Client: The target is a bacterial PilT domain-containing protein.

Target sequence: MELTQPLILLDTNIVLYFLGGRLANPLASGQYLVSVITEIELLSYPNLRPDEETQIIDFLNKISVVSIDSDIKKLTISLRKQYKLRLPDAIIAATAQSLNATLLTNDVRLTNLTEINIQTVQLK

Starting binder: QKPSLFRKAGLEAEYDKLKDGIEDLTEEEFEKALKQIESYFDDPELSELAKEYAEEIKELFKKRKNQ

Computed backbone of the complex, before any changes:
């Protein structure tokens, strides 16, 4: 029931936890997305082996990668004015805000935002 | 015998974020962030690195308070 499923945006660290087998619970049903910033961060990681790059690409092919449009740009600017966020984090948060998606993150700086529905994950 | 990149990268990302933001964290935020590093203490391949990172971060936070 993809049309009735929630939109869930993953920050970069959550993707790393997922690929590394660190999530205590399986990801819930939902329509999963990442920002293009997360794609860039994952694929630019230093010392990335070809098999690891393939795993990242395979994962990204199963979900939506969201580009930065003018609405996300405006929201990024607003969030950076209001919070002390690094630019990549502000773009990720603004992407969630623009889509009215739940942002899945364990980043303490992001969990304090009131503009976005935020959920944390339990690690094992 | 190298740990998976994704597990090691997760630990390193938490350490780097905490170190880079150390001057701006509240004590509560620091303690929560430190717990993310400490979650690796039970990892058989990353435990020693995680303990090293945790000690370094605790020292950096203490130095912040002693200016």
């Amino acid at each position: 029931m993809e049309l009735t499923q929630p939109l869930i945006l993953l920050d970069t660290n959550i993707v790393l936890y997922f690929l590394g087998g660190r999530l205590a619970n399986p990801l819930a049903s939902g329509q999963y997305l990442v920002s293009v910033i997360t794609e860039i961060e994952l694929l630019s990681y230093p010392n990335l082996r070809p098999d690891e790059e393939t795993q990242i690409i395979d994962f990204l092919n199963k979900i939506s990668v969201v580009s930065i449009d003018s609405d996300i740009k405006k929201l990024t600017i607003s969030l950076r004015k209001q919070y002390k966020l690094r630019l990549p984090d502000a773009i990720i948060a603004a992407t969630a805000q623009s889509l009215n998606a739940t942002l899945l993150t364990n980043d303490v700086r992001l969990t304090n935002l009131t503009e976005i529905n935020i959920q944390t994950v339990q690690l094992k | 015998q190298k740990p998976s990149l994704f597990r090691k990268a997760g630990l390193e990302a938490e350490y780097d974020k905490l170190k880079d933001g150390i001057e701006d964290l509240t004590e509560e935020e620091f303690e929560k962030a430190l717990k993310q590093i400490e979650s690796y203490f039970d990892d058989p391949e990353l435990s020693e690195l995680a303990k090293e990172y945790a000690e370094e971060i605790k020292e950096l936070f203490k130095k912040r308070k002693n200016q």

Consultant: Every structure and every change in binding discussed here is predicted, not measured.

Client: The first candidate is R7N. The binder's R7, in helix 1, hydrogen-bonds to the backbone of target G20 and lies against G20 and R22. Does R7N give better predicted affinity than the starting design has?

Consultant: Yes, better predicted affinity. N7 keeps those contacts, while binder F6 gains target L16, and target R22 trades a hydrogen bond with binder Y40 for a backbone one with S39. The likely benefit is removing a positive charge beside R22. This candidate becomes the incumbent, the design that further replacements build on.

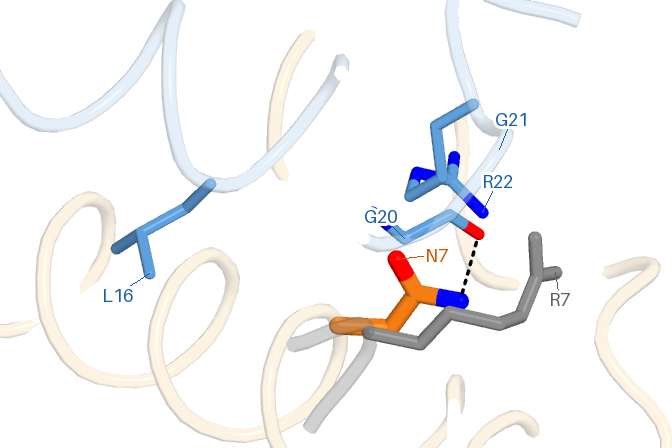
R7N, with the old side chain gray, the new one orange, and target L16, G20, G21 and R22 blue. In every panel, a dashed line is a polar contact in that particular model; some don't hold up in repeat predictions, and the text doesn't count them.

Client: Binder D24, in helix 1, forms salt bridges with target K84 and R109. What is the binding consequence of D24S?

Consultant: Predicted binding is essentially unaltered, so the incumbent stays. Serine makes no lasting contact, which suggests those bridges contribute little net stability.

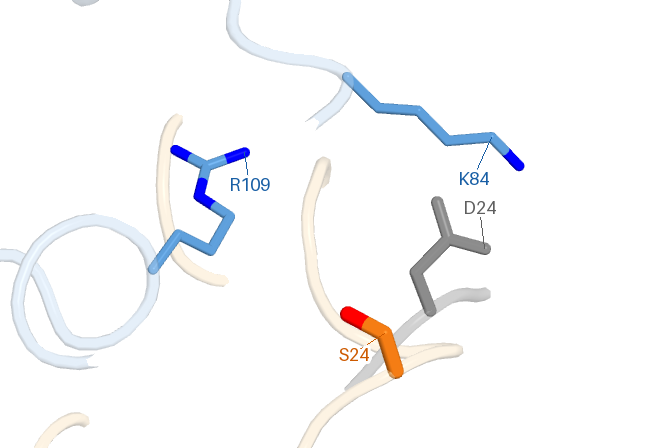
D24S beside target K84 and R109.

Client: In binder helix 2, Q36 hydrogen-bonds to target N106 and Y40 rests on target R22. How does Q36S/Y40M affect the bound state?

Consultant: The modelled bound state is destabilised. S36 loses N106, M40 only grazes target Y17, R22 and L123, and binder A33 and S39 lose contacts too. Helix 2 seems to sit less snugly, though neither replacement can be blamed alone.

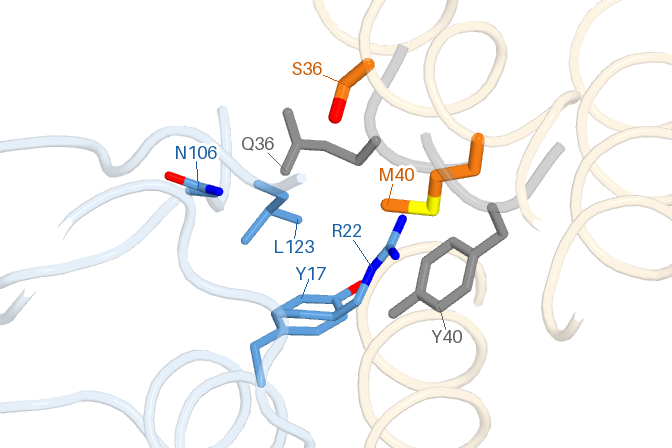
Q36S/Y40M with target Y17, R22, N106 and L123.

Client: Binder K17, in helix 1, pairs with target D89 and D107, D24 with target K84 and R109, and Q36 with target N106. In the model, does K17A/D24E/Q36K tighten or loosen the complex?

Consultant: It loosens the modelled complex greatly. The binder has no reliable placement, so new contacts cannot be described. Removing the lysine that serves both aspartates is a plausible cause, but the other replacements may contribute.

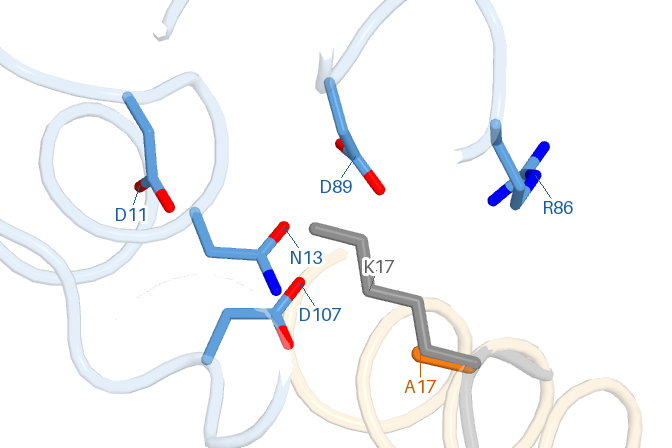
K17A laid onto the earlier design's pose, with target D11, N13, R86, D89 and D107.

Client: Binder E14, in helix 1, hydrogen-bonds to target N13 and Y17, while Y40 leans on target R22. Does E14D/Y40F give better affinity than the incumbent has?

Consultant: Yes, far better predicted affinity, and both replacements carry forward. D14 keeps the hydrogen bonds and nestles against Y17, while F40 reaches target Y17, R22 and L123. Binder G10 and L11 gain backbone hydrogen bonds to Y17, and E12 bonds to target Y45. A shorter acid and a ring without its hydroxyl may allow a closer fit around Y17, but their shares cannot be separated.

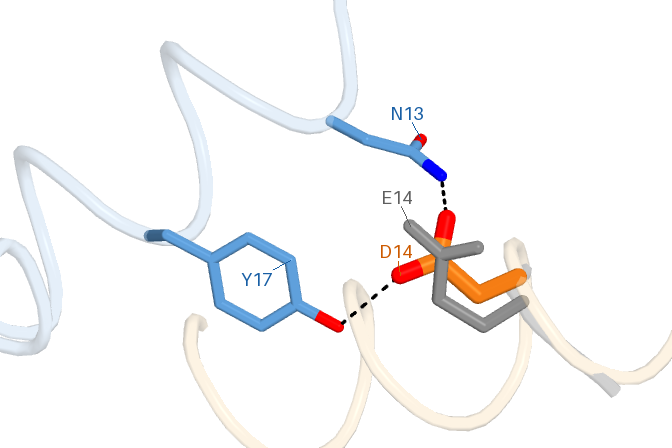
E14D with target N13 and Y17.

Client: L25, in the loop between binder helices 1 and 2, lies against target R109. Summarise the binding consequence of L25Q.

Consultant: Sharply reduced predicted binding. Q25 merely brushes target V108, binder A33 loses V108, and F40 loses target L123. A nonpolar residue here may help position helix 2, a job that polar glutamine would do poorly.

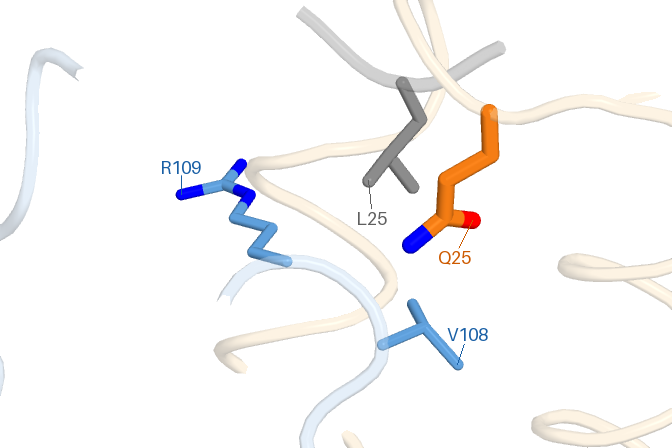
L25Q near target V108 and R109.

Client: Binder D14 hydrogen-bonds to target N13 and Y17, and D20, further along helix 1, forms a salt bridge with target R86. How would you characterise the impact of D14L/D20Q on the bound state?

Consultant: It is predicted to be destabilised. Q20 still hydrogen-bonds to R86, but L14 hardly meets N13 or Y17, and the backbone bonds from binder G10 and L11 to Y17 disappear. The likelier cause is leucine, whose side chain cannot hydrogen-bond, although this pair does not isolate it.

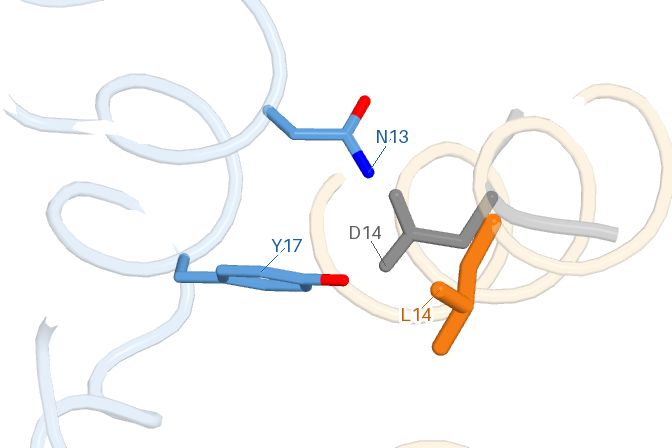
D14L with target N13 and Y17.

Client: Binder loop residue S4 skims target G20, K17 bridges target D89 and D107, and K32 in helix 2 skims target V108. Does S4M/K17N/K32V tighten or loosen the complex?

Consultant: It loosens the modelled complex. M4 finds no steady partner, V32 settles on V108, and N17 exchanges the salt bridges for a hydrogen bond to target R86. Binder L25 and A33 also lose packing. Suspicion again falls on losing K17, though again it changes alongside other residues.

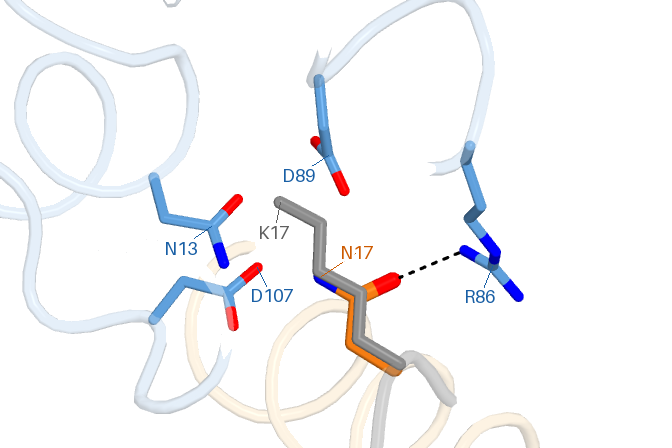
K17N with target N13, R86, D89 and D107.

Client: In binder helix 1, G10 makes a backbone hydrogen bond to target Y17, and G21 scarcely reaches target R109. Q36 bonds to target N106 and touches L123. Does G10A/G21D/Q36I improve on the incumbent's affinity?

Consultant: Yes, predicted affinity is better, making this the incumbent. A10 sits against target L16 and Y17, D21 forms salt bridges with target R86 and R109, and I36 fits against N106 and L123. Added packing and charge pairing probably outweigh some lost hydrogen bonds and the nearness of D21 to target D107. Replacing glycines may also steady the helix, but no single replacement can take the credit.

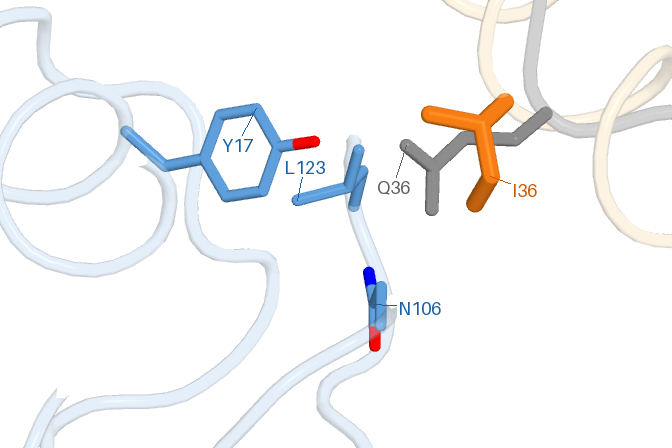
Q36I with target Y17, N106 and L123.

Client: In helix 1, binder L5 touches target E52, F6 sits among target L16, L19, G20, E52, Q55 and I56, and E23 has no regular partner. What does L5I/F6Y/E23Q do to binding?

Consultant: Predicted binding is about unaltered, and the incumbent stays. I5 adds target Y45 and L48, Y6 keeps the ring's contacts and hydrogen-bonds to Q55 and the E52 backbone, and Q23 remains unengaged. The new bonds may only repay the cost of taking the hydroxyl out of water.

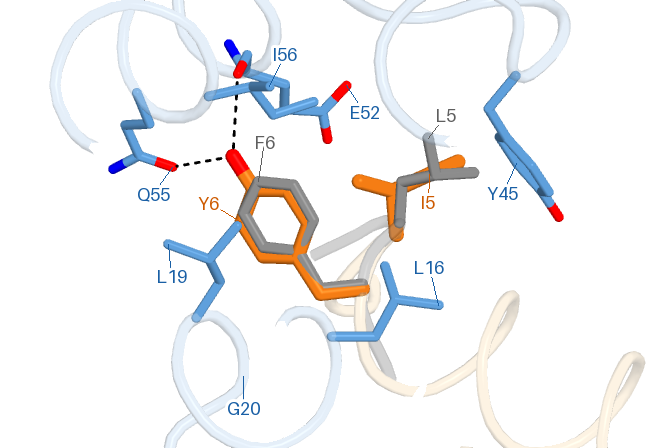
L5I/F6Y with target L16, L19, G20, Y45, E52, Q55 and I56.

Client: Binder A13, in helix 1, lightly touches target N13. What is the impact of A13S on the bound state?

Consultant: The modelled bound state is effectively unaltered. S13 hydrogen-bonds to N13, and binder S39 to target R22, but such bonds may be little better than those with water.

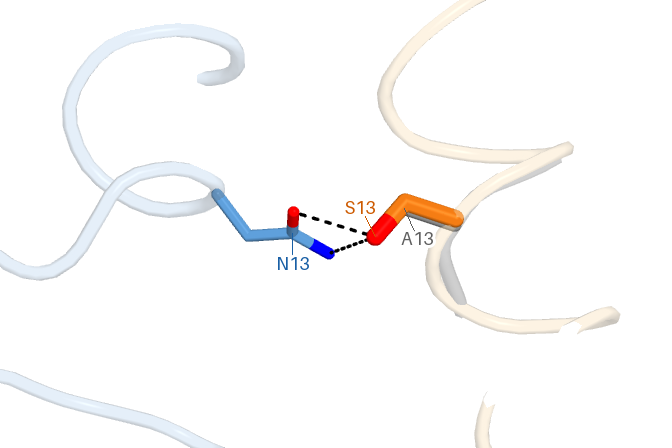
A13S beside target N13.

Client: Binder D20 has its salt bridge to target R86. Does D20E tighten or loosen the complex?

Consultant: Neither; the modelled complex is about as tight as before. E20 keeps the bridge and adds packing against R86, so the extra length appears tolerated without being useful.

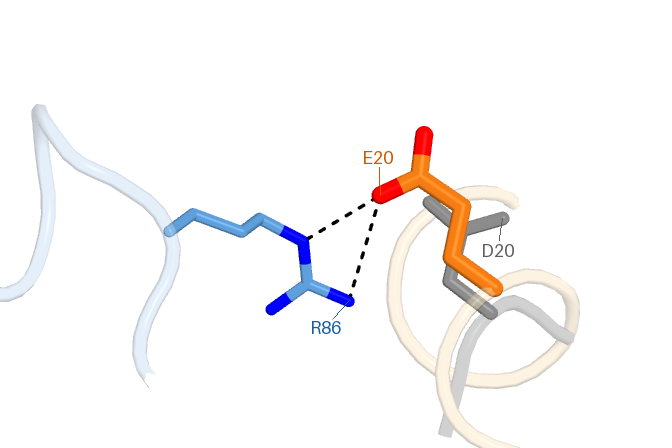
D20E beside target R86.

Client: Binder L5 meets target E52, and F6 occupies the patch around target L16, L19 and I56. Does L5I/F6Y, without E23Q, give better affinity than the incumbent has?

Consultant: No, about equal predicted affinity. I5 adds target Y45, and Y6 again bonds to target Q55 and the E52 backbone. This suggests that E23Q is not masking a benefit in the earlier candidate.

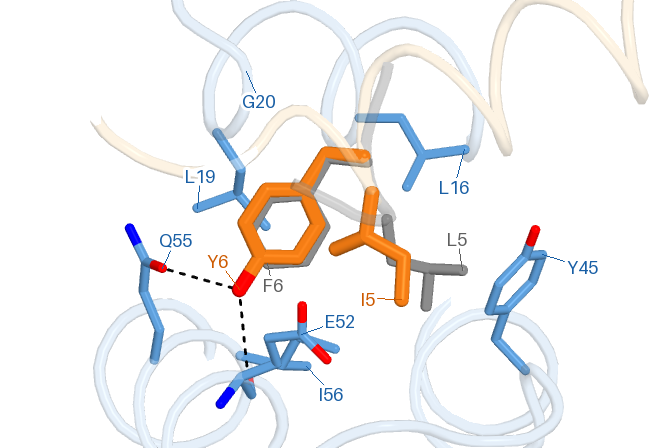
L5I/F6Y among target L16, L19, G20, Y45, E52, Q55 and I56.

Client: D20Q removes the binder charge that pairs with target R86. Summarise its binding consequence alone.

Consultant: Essentially unaltered binding in the prediction. Q20 hydrogen-bonds to R86 and lies along it, which apparently suffices. That points toward D14L as the problem in D14L/D20Q, with one caution: the incumbent now has D21, which also pairs with R86 and could cushion the loss.

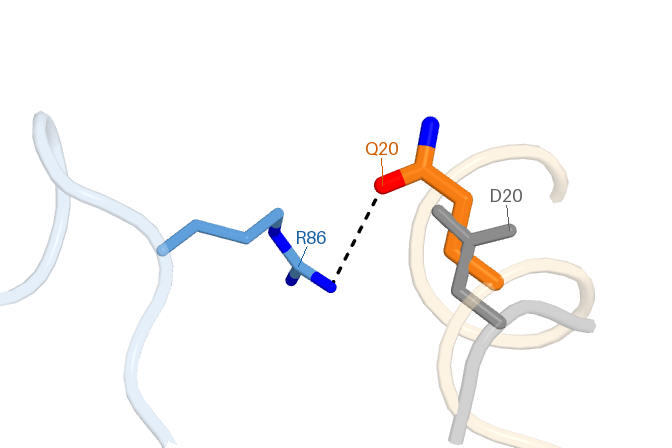
D20Q beside target R86.

Client: Binder F6 lies in its patch by target L16 and L19, A13 grazes target N13, and loop residue D42 has no stable contact. How would you characterise the bound state with F6Y/A13S/D42S?

Consultant: Its computed stability is about unaltered. Y6 and S13 make the same hydrogen bonds as before, and S42 stays free of the target. Combining these polar additions brings no evident gain.

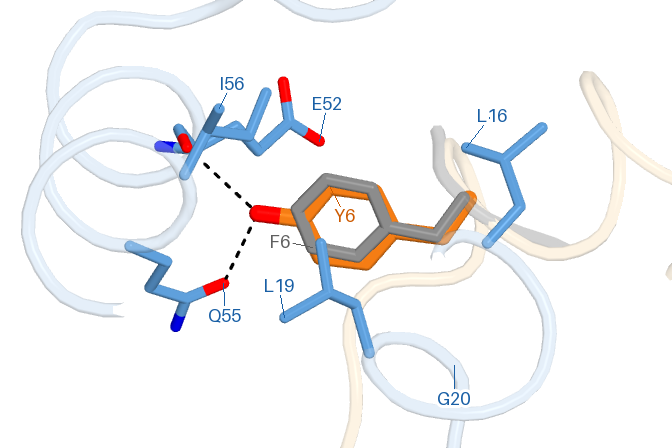
F6Y with target L16, L19, G20, E52, Q55 and I56.

Client: In the incumbent, L25 only brushes target V108 and R109. Does L25V tighten or loosen the complex?

Consultant: Neither; the modelled complex is practically unchanged. V25 keeps a faint contact with V108. Set beside L25Q, which comes from an earlier incumbent, this suggests that nonpolar character matters more here than reaching R109.

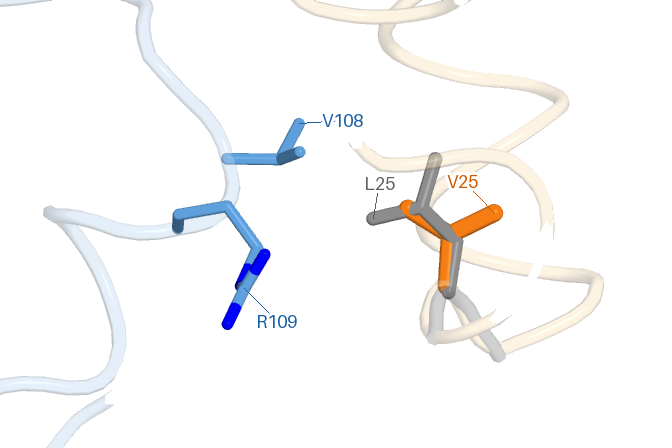
L25V near target V108 and R109.

Client: Binder L5 rests on target E52, and A9, a helical turn along, on target L16 and Y45. Does L5I/A9I give better affinity?

Consultant: No, about equal predicted affinity. Both isoleucines keep the same partners, and binder D24 gains packing against target K84. There seems to be room for bulk at position 9, but it reaches nothing new.

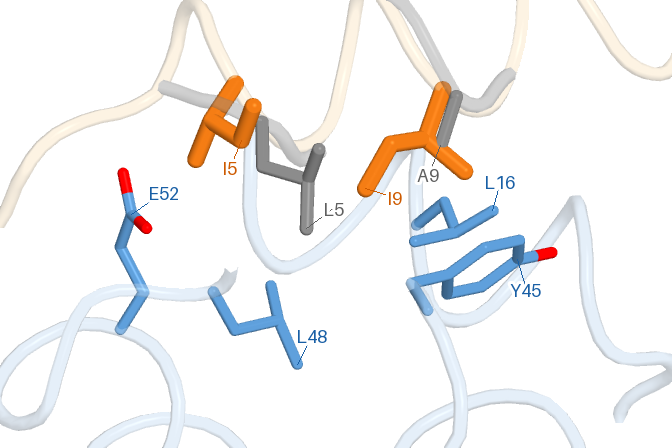
L5I/A9I with target L16, Y45, L48 and E52.

Client: Binder D20 pairs with target R86, while D42 lacks a steady partner. What is the binding consequence of D20E/D42S?

Consultant: Predicted binding is about unaltered, so the incumbent stays. E20 retains the bridge, S42 just reaches target K124, and binder D43 loses a salt bridge with target R22. That loop contact appears dispensable.

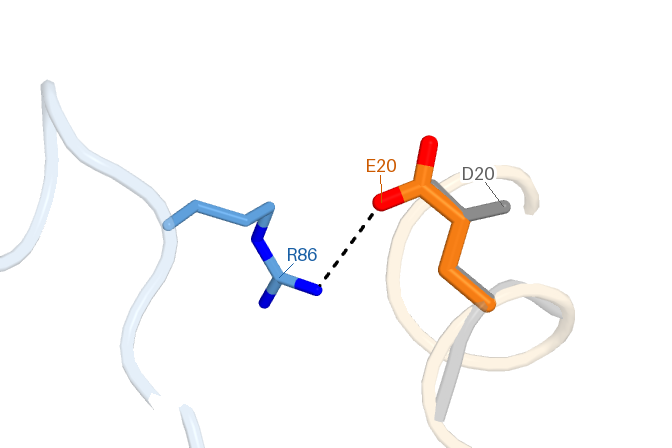
D20E with target R86.

Client: Which design is best overall?

Consultant: The one carrying R7N/G10A/E14D/G21D/Q36I/Y40F, which is predicted to bind far better than the starting binder, with a confidently modelled interface.

Its sequence: QKPSLFNKAALEADYDKLKDDIEDLTEEEFEKALKIIESFFDDPELSELAKEYAEEIKELFKKRKNQ

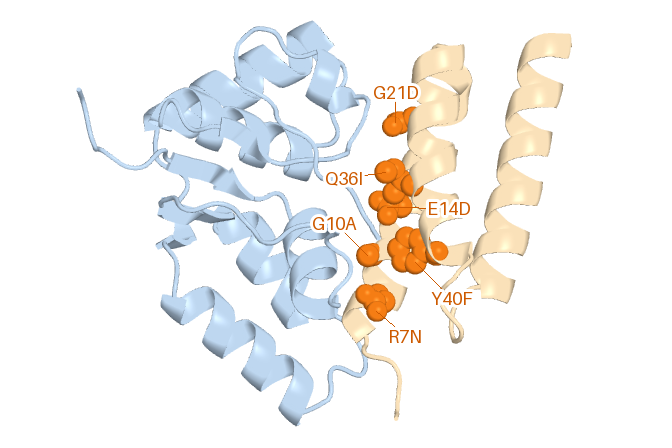
The whole final complex, with the target pale blue, the binder pale orange, and side chains that differ from the start as orange spheres.

Client: What does this target want from a binder?

Consultant: Along binder helix 1, the predictions favor an aromatic ring at 6 against target L16, L19 and I56, and neutral asparagine at 7 beside target R22. They favor a short hydrogen-bonding acid at 14 for target N13 and Y17, and lysine at 17 for target D89 and D107. Alanine at 10, aspartate at 21 facing target R86 and R109, and isoleucine at 36 against target N106 and L123 are favored as a group. Phenylalanine at 40, by target R22, is favored together with D14, and position 25 does best with a nonpolar side chain.

The predictions argue against arginine at binder position 7 and glutamine at 25. Less certainly, since the replacements come in groups, they argue against leucine at 14, giving up K17, and serine at 36 with methionine at 40. Positions 5, 9, 20, 24 and 42 tolerate the replacements tried, and extra hydrogen bonds from 6 or 13 bring no predicted gain.